# Fitting a minibinder to a TlpA family protein disulfide reductase

The site on this TlpA family protein disulfide reductase posed a mixed chemical problem. Leucine, valine and alanine offered nonpolar surface, but among them stood charged side chains that are costly to bury without a partner. A 78-residue minibinder faced this patch with its second and third helices and the loop between them. All structures and binding effects here are model predictions, not experimental findings.

Target: MISRRACLALPLLLAAAPAGAHHVQFEVLRPGDFAARVAARSGKAFLLVLWSLACEPCRPDLELLRELRRRHPAMPLALLSTDGVALQEAAGKVLLAHGLEHEANWIMVNRNNLGLREEIDPAWDGAVPRAYFYDASGRREAVAGPLERRRVEAWLASLEPAA

Starting binder: MKKEYKADLEKILAAAKANLSDDYSLYPEDMIIIVVENDEDNDPELAYLLASIAERIDKNMEEAIAYLERLIAEIDAQ

The two are predicted to dock like this:
Amino acid sequence: MISRRACLALPLLLAAAPAGAHHVQFEVLRPGDFAARVAARSGKAFLLVLWSLACEPCRPDLELLRELRRRHPAMPLALLSTDGVALQEAAGKVLLAHGLEHEANWIMVNRNNLGLREEIDPAWDGAVPRAYFYDASGRREAVAGPLERRRVEAWLASLEPAA
Amino acid sequence: MKKEYKADLEKILAAAKANLSDDYSLYPEDMIIIVVENDEDNDPELAYLLASIAERIDKNMEEAIAYLERLIAEIDAQ
């Protein structure tokens, strides 16, 4: 059991990198937190993408989101890992590998937290990939399975004012 | 699968076997965290592999041990 005080000298010697440059900042969700996170975005549409490290079909979704961010700088996105905080660093390494480290990244307090699953969507069985397309009024459409580029781009186009 | 994962898998396997025998000096989940923290290369394939192991530990420790032994045997067969 090594005290955290014994490790303090190391951060001084390594001089911290600029905020966000080398680490993913996660917001941890506990039961009861989800409604507040959605309410903070009230009045704005957004895409919520649920993923986990063990979810092989989630991997193409993460790469697609990287590509979509490049093409749509204003894309309103949040990602929620169902892995739990014990795997937070591992989830962060994957997000870094896909260029998603600066997105709104949320993580469940523990793997597949049952209270959060019910709070998010009582009809959801916990399977990922999963996404929710929220409109500005707070209504949403649930989509199970891999993201489709055309579906997301059509949705993004529906958010733009007529030009 | 990369041969260098073997040492890390063996550490997790040892912790899992100890826990199955009522030795709780180190939990396999904590060993997984240590392996992730020590990964200087930020290898996403290692992260995916460790997440698969963690999921199996959550479901059934004996099954997770069998899975770990199978992975190590596959590395040895390369």

## 1. E45M, Y48W, E55R

This mutant underperformed the starting design in the prediction. Binder Y48, on helix 3, had lain against target L53, R59 and V94 and hydrogen-bonded to H98, while both glutamates only grazed the target. The mutant had no reliable pose. Tryptophan is bulkier and lacks the hydroxyl, but the three mutations could not be judged separately.

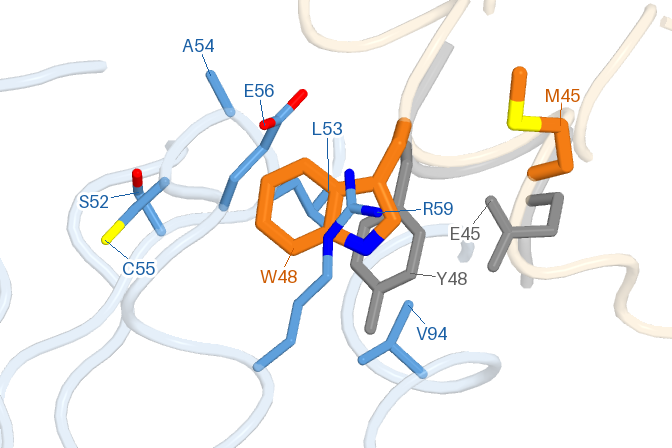
Y48W and E45M on the earlier pose near target L53, R59 and V94, with old side chains gray, new ones orange and target residues blue. The close-ups each come from a single predicted structure, whose polar contacts are dashed; the text follows the consensus of the predictions, so the two can differ.

## 2. D39R

As a result of D39R, predicted affinity was lost. The binder's loop residue D39 had made a backbone hydrogen bond to target K93. Arginine may have brought unwelcome positive charge near that lysine, though the mutant's placement was too uncertain to tell.

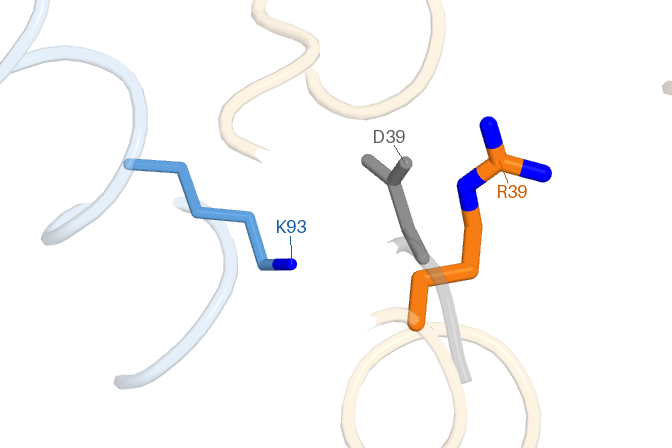
D39R beside target K93.

## 3. D58W

The D58W mutant was expected to bind more tightly than the starting design. On binder helix 3, a salt bridge to target R111 gave way to packing against both R111 and L87. An indole can cover leucine and the flat face of arginine, which probably repaid the lost ion pair. D58W was carried forward.

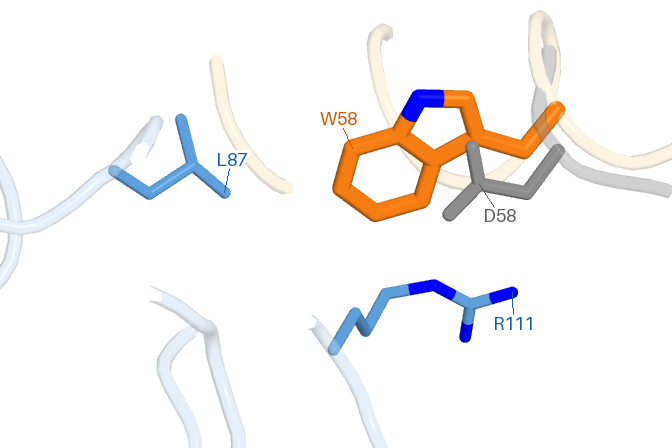
D58W with target L87 and R111.

## 4. I33K

Once I33K was introduced, the design became a much weaker predicted binder and was dropped. I33, on binder helix 2, had only brushed target A86, and the mutant found no convincing pose. So slight a contact did not explain the loss.

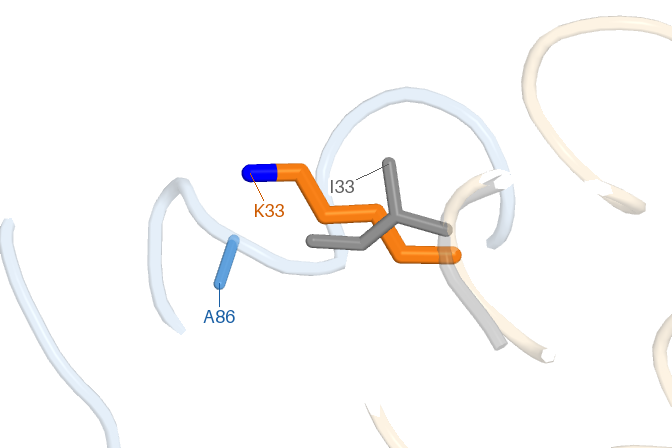
I33K laid onto the earlier pose beside target A86.

## 5. W58I

For W58I, the prediction was poorer binding. The binder's isoleucine still met target L87 but lost R111, and the pose shifted. Tryptophan and aspartate had each engaged that arginine, suggesting that nonpolar character alone was insufficient here. W58 stayed.

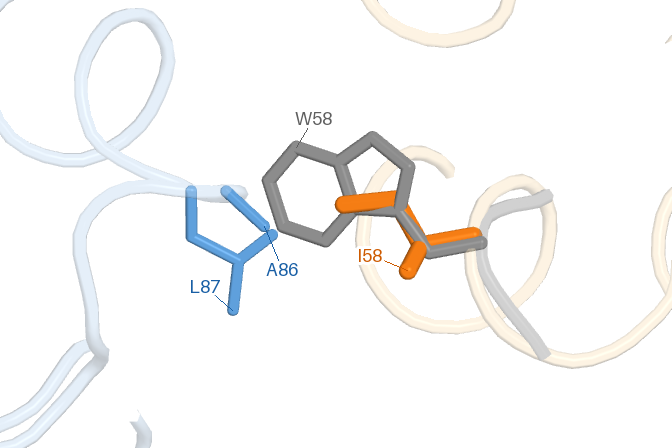
W58I near target A86 and L87, with the old binder laid onto the new pose.

## 6. A51G

Following A51G, the binder was predicted to bind far more strongly. The alanine on helix 3 had pressed against target L53, whereas glycine only skimmed L53, A54 and R111. Binder E55 gained packing on target A54, while binder V36 and N42 lost packing on target K93 and L96, respectively. Removing the methyl perhaps let the helix settle more comfortably, outweighing glycine's usual cost to helix stability. A51G was kept alongside D58W.

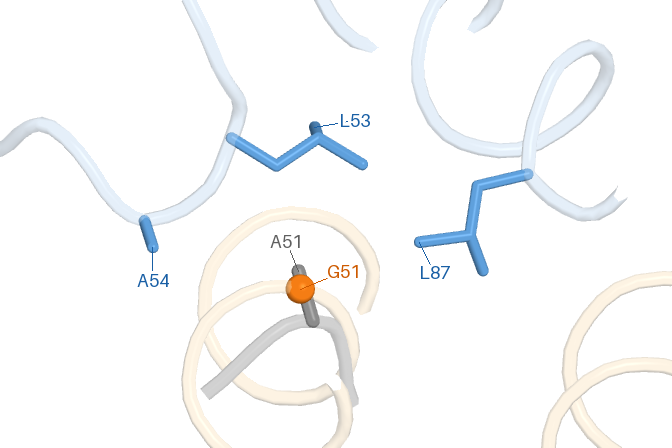
A51G with target L53, A54 and L87.

## 7. N42D

N42D fell far short of the best design so far in predicted binding. The binder's loop asparagine had rested against target K93, and the aspartate mutant could not be placed reliably. An acid near lysine might seem attractive, but it removes a hydrogen-bond donor and may have crowded an already acidic loop.

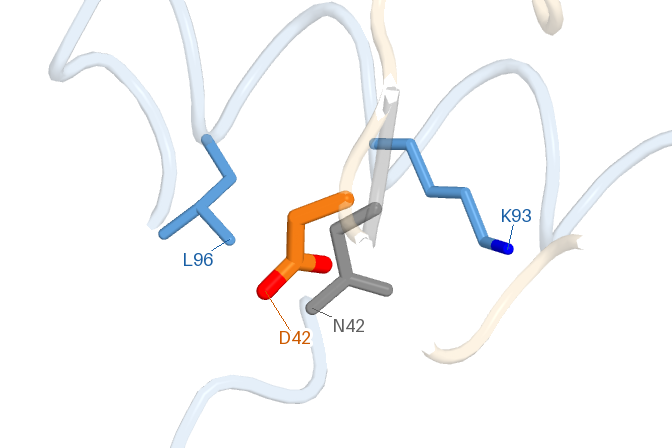
N42D laid onto the earlier pose near target K93 and L96.

## 8. G51R

With G51R, much of the predicted affinity was lost. Binder G51 had just skirted target L53, A54 and R111, and no dependable pose emerged with arginine. Since even alanine had done worse than glycine, lack of room was the likeliest cause.

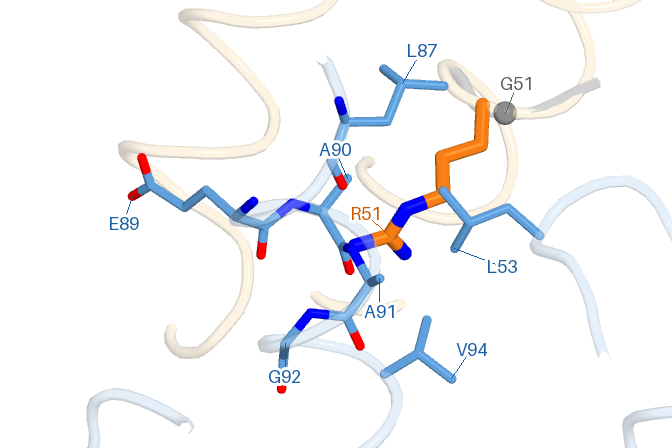
G51R laid onto the earlier pose near target L53, L87, A90 and V94.

## 9. E37D, Y48F, S52M

This mutant was expected to bind far less tightly than the best design so far. Shortening binder E37 removed a like-charge approach to target E89, and M52 packed on target A54, which serine had scarcely reached. However, the pose shifted, and binder F48 kept only target R59, losing L53, V94 and the hydrogen bond to H98. The missing hydroxyl was a plausible but unisolated cause.

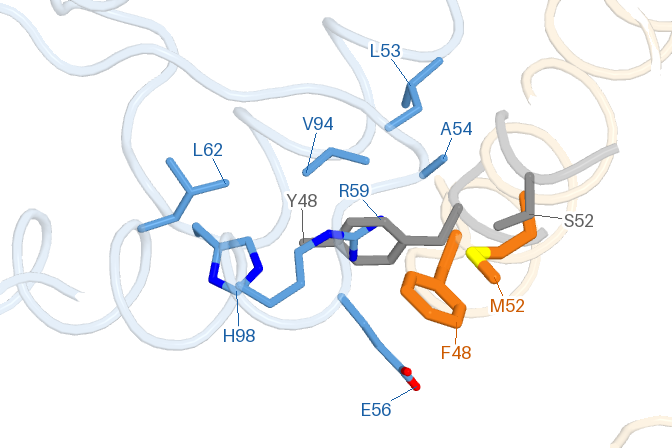
Y48F and S52M with target L53, A54, R59, V94 and H98.

## 10. A47L

A47L made the design a much weaker binder in the model. On binder helix 3, alanine had touched target A90, while leucine reached K93 and V94 as well. The extra contact did not help, perhaps because the larger side chain wedged apart closely fitting helices.

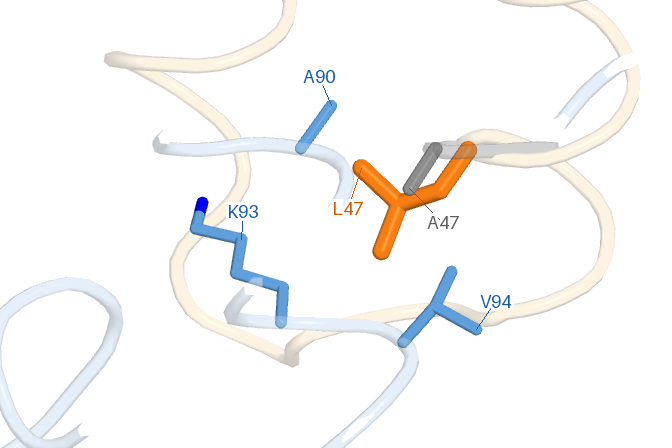
A47L against target A90, K93 and V94.

## 11. I33F, V36F, Y48M

The predicted result of these mutations was much poorer binding. Binder I33 had been packing on target A86, and V36 on E89 and A90, with a backbone hydrogen bond to K93. No credible pose remained. Two phenyl rings may have crowded helix 2, while methionine lacked the ring and hydroxyl of binder Y48, so blame could not be apportioned.

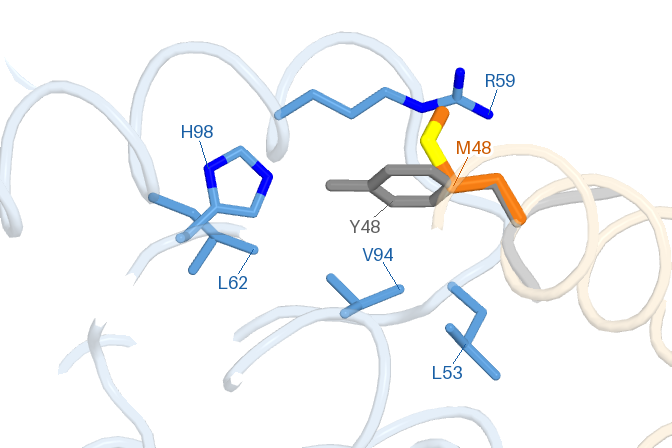
Y48M laid onto the earlier pose among target L53, R59, V94 and H98.

## 12. I33K, V36A, W58D

After these mutations, the binder was predicted to bind more strongly. Binder K33 only grazed target A86, and A36 preserved valine's packing on E89 and A90 and its backbone bond to K93. Binder D58 packed on target R111 and restored the salt bridge. Elsewhere, binder E29 gained packing on target A86 and N42 on L96, while binder E37 traded its like-charge approach to target E89 for packing.

I33K had hurt by itself and tryptophan had earlier beaten aspartate, so these effects apparently depended on context. The smaller A36 may have eased the fit, but no single mutation could be credited. All three were carried forward with A51G.

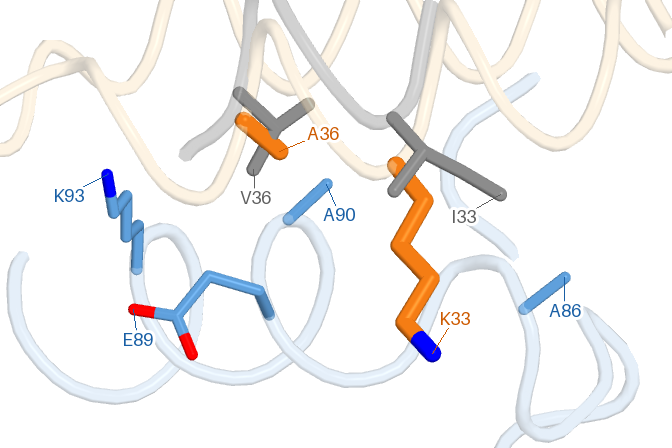
V36A and I33K near target A86, E89, A90 and K93.

## 13. Y48S

Y48S ranked far below the best design so far in predicted binding. The binder's serine hydrogen-bonded to target R59 but gave up all the tyrosine's packing and its bond to H98. Binder P44 gained contact with target V94, while binder A54 lost target L87 and binder E55 lost target A54. A hydroxyl apparently could not serve without the ring that filled the space and gave it reach.

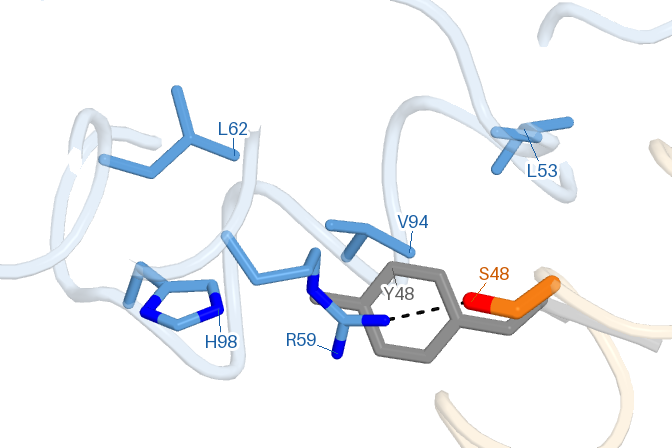
Y48S with target L53, R59, V94 and H98.

## 14. A47L, L50V, G51W

These mutations brought a large loss of predicted affinity and left the pose unresolved. Binder A47 had rested on target A90, L50 had brushed L87, and G51 had skimmed L53, A54 and L87. Bulk at 47 and 51 had each been harmful before, so crowding seemed likely. The effect of L50V remained unknown.

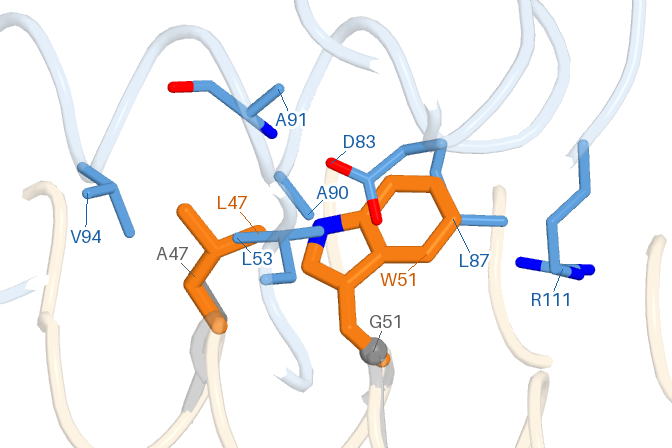
G51W and A47L laid onto the earlier pose near target L53, L87, A90 and V94.

## 15. E29D, Y48N, E55I

This mutant was expected to bind much less tightly than the best design so far, and its placement was uncertain. Binder E29 had packed on target A86 and paired with R111, and E55 had lain against target A54. Aspartate shortened the acid's reach, isoleucine added branching, and asparagine removed the ring of binder Y48. Any of these could have contributed.

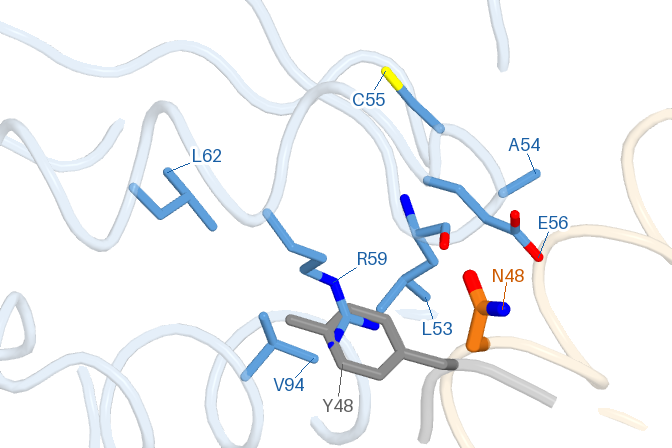
Y48N with target L53, R59 and V94.

## 16. G51Q

With G51Q in place, the design became a far weaker predicted binder, without a trustworthy pose. Binder G51 had lain just against target L53, A54 and L87. Neutral, flexible glutamine fared poorly as arginine had, pointing to size more than charge.

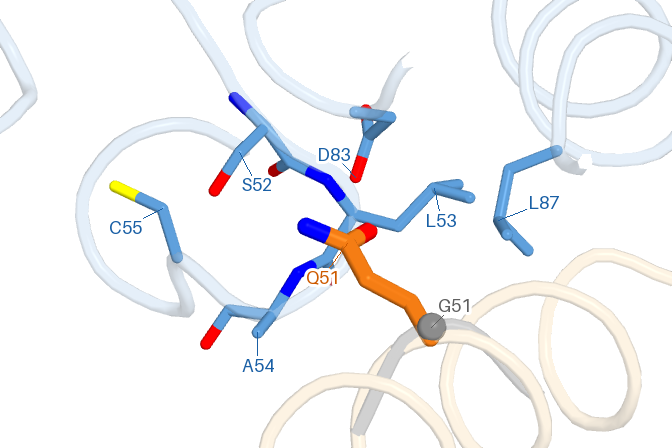
G51Q laid onto the earlier pose near target L53, A54 and L87.

## The final design and the target's preferences

Mutant 12 was the best overall, with a confidently modelled interface and far better predicted binding than the start. It carried I33K, V36A and A51G, with position 58 back to aspartate.

Final binder: MKKEYKADLEKILAAAKANLSDDYSLYPEDMIKIVAENDEDNDPELAYLLGSIAERIDKNMEEAIAYLERLIAEIDAQ

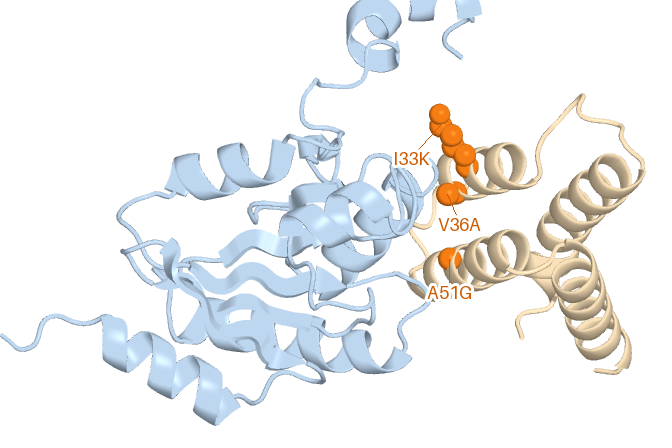
The final complex, with the target pale blue, the binder pale orange and side chains that differ from the start as orange spheres.

The predictions favored tyrosine at binder position 48, packed among target L53, R59 and V94 and hydrogen-bonded to H98. Every mutant replacing it did worse, although only serine was tested alone. Nearby they favored very small residues: glycine at 51 and alanine at 47. Alanine also served at 36, facing target E89 and A90, though only in combination.

Around that core, the preferred design met the target's basic residues. Binder E29 and D58 formed salt bridges with target R111, and tryptophan at 58 was a workable alternative. In the binder loop, D39 held target K93 through a backbone hydrogen bond and a salt bridge, while N42 packed on K93 and L96. The predictions argued against bulk at 47 or 51, arginine at 39, aspartate at 42, isoleucine at 58, and lysine at 33 introduced on its own.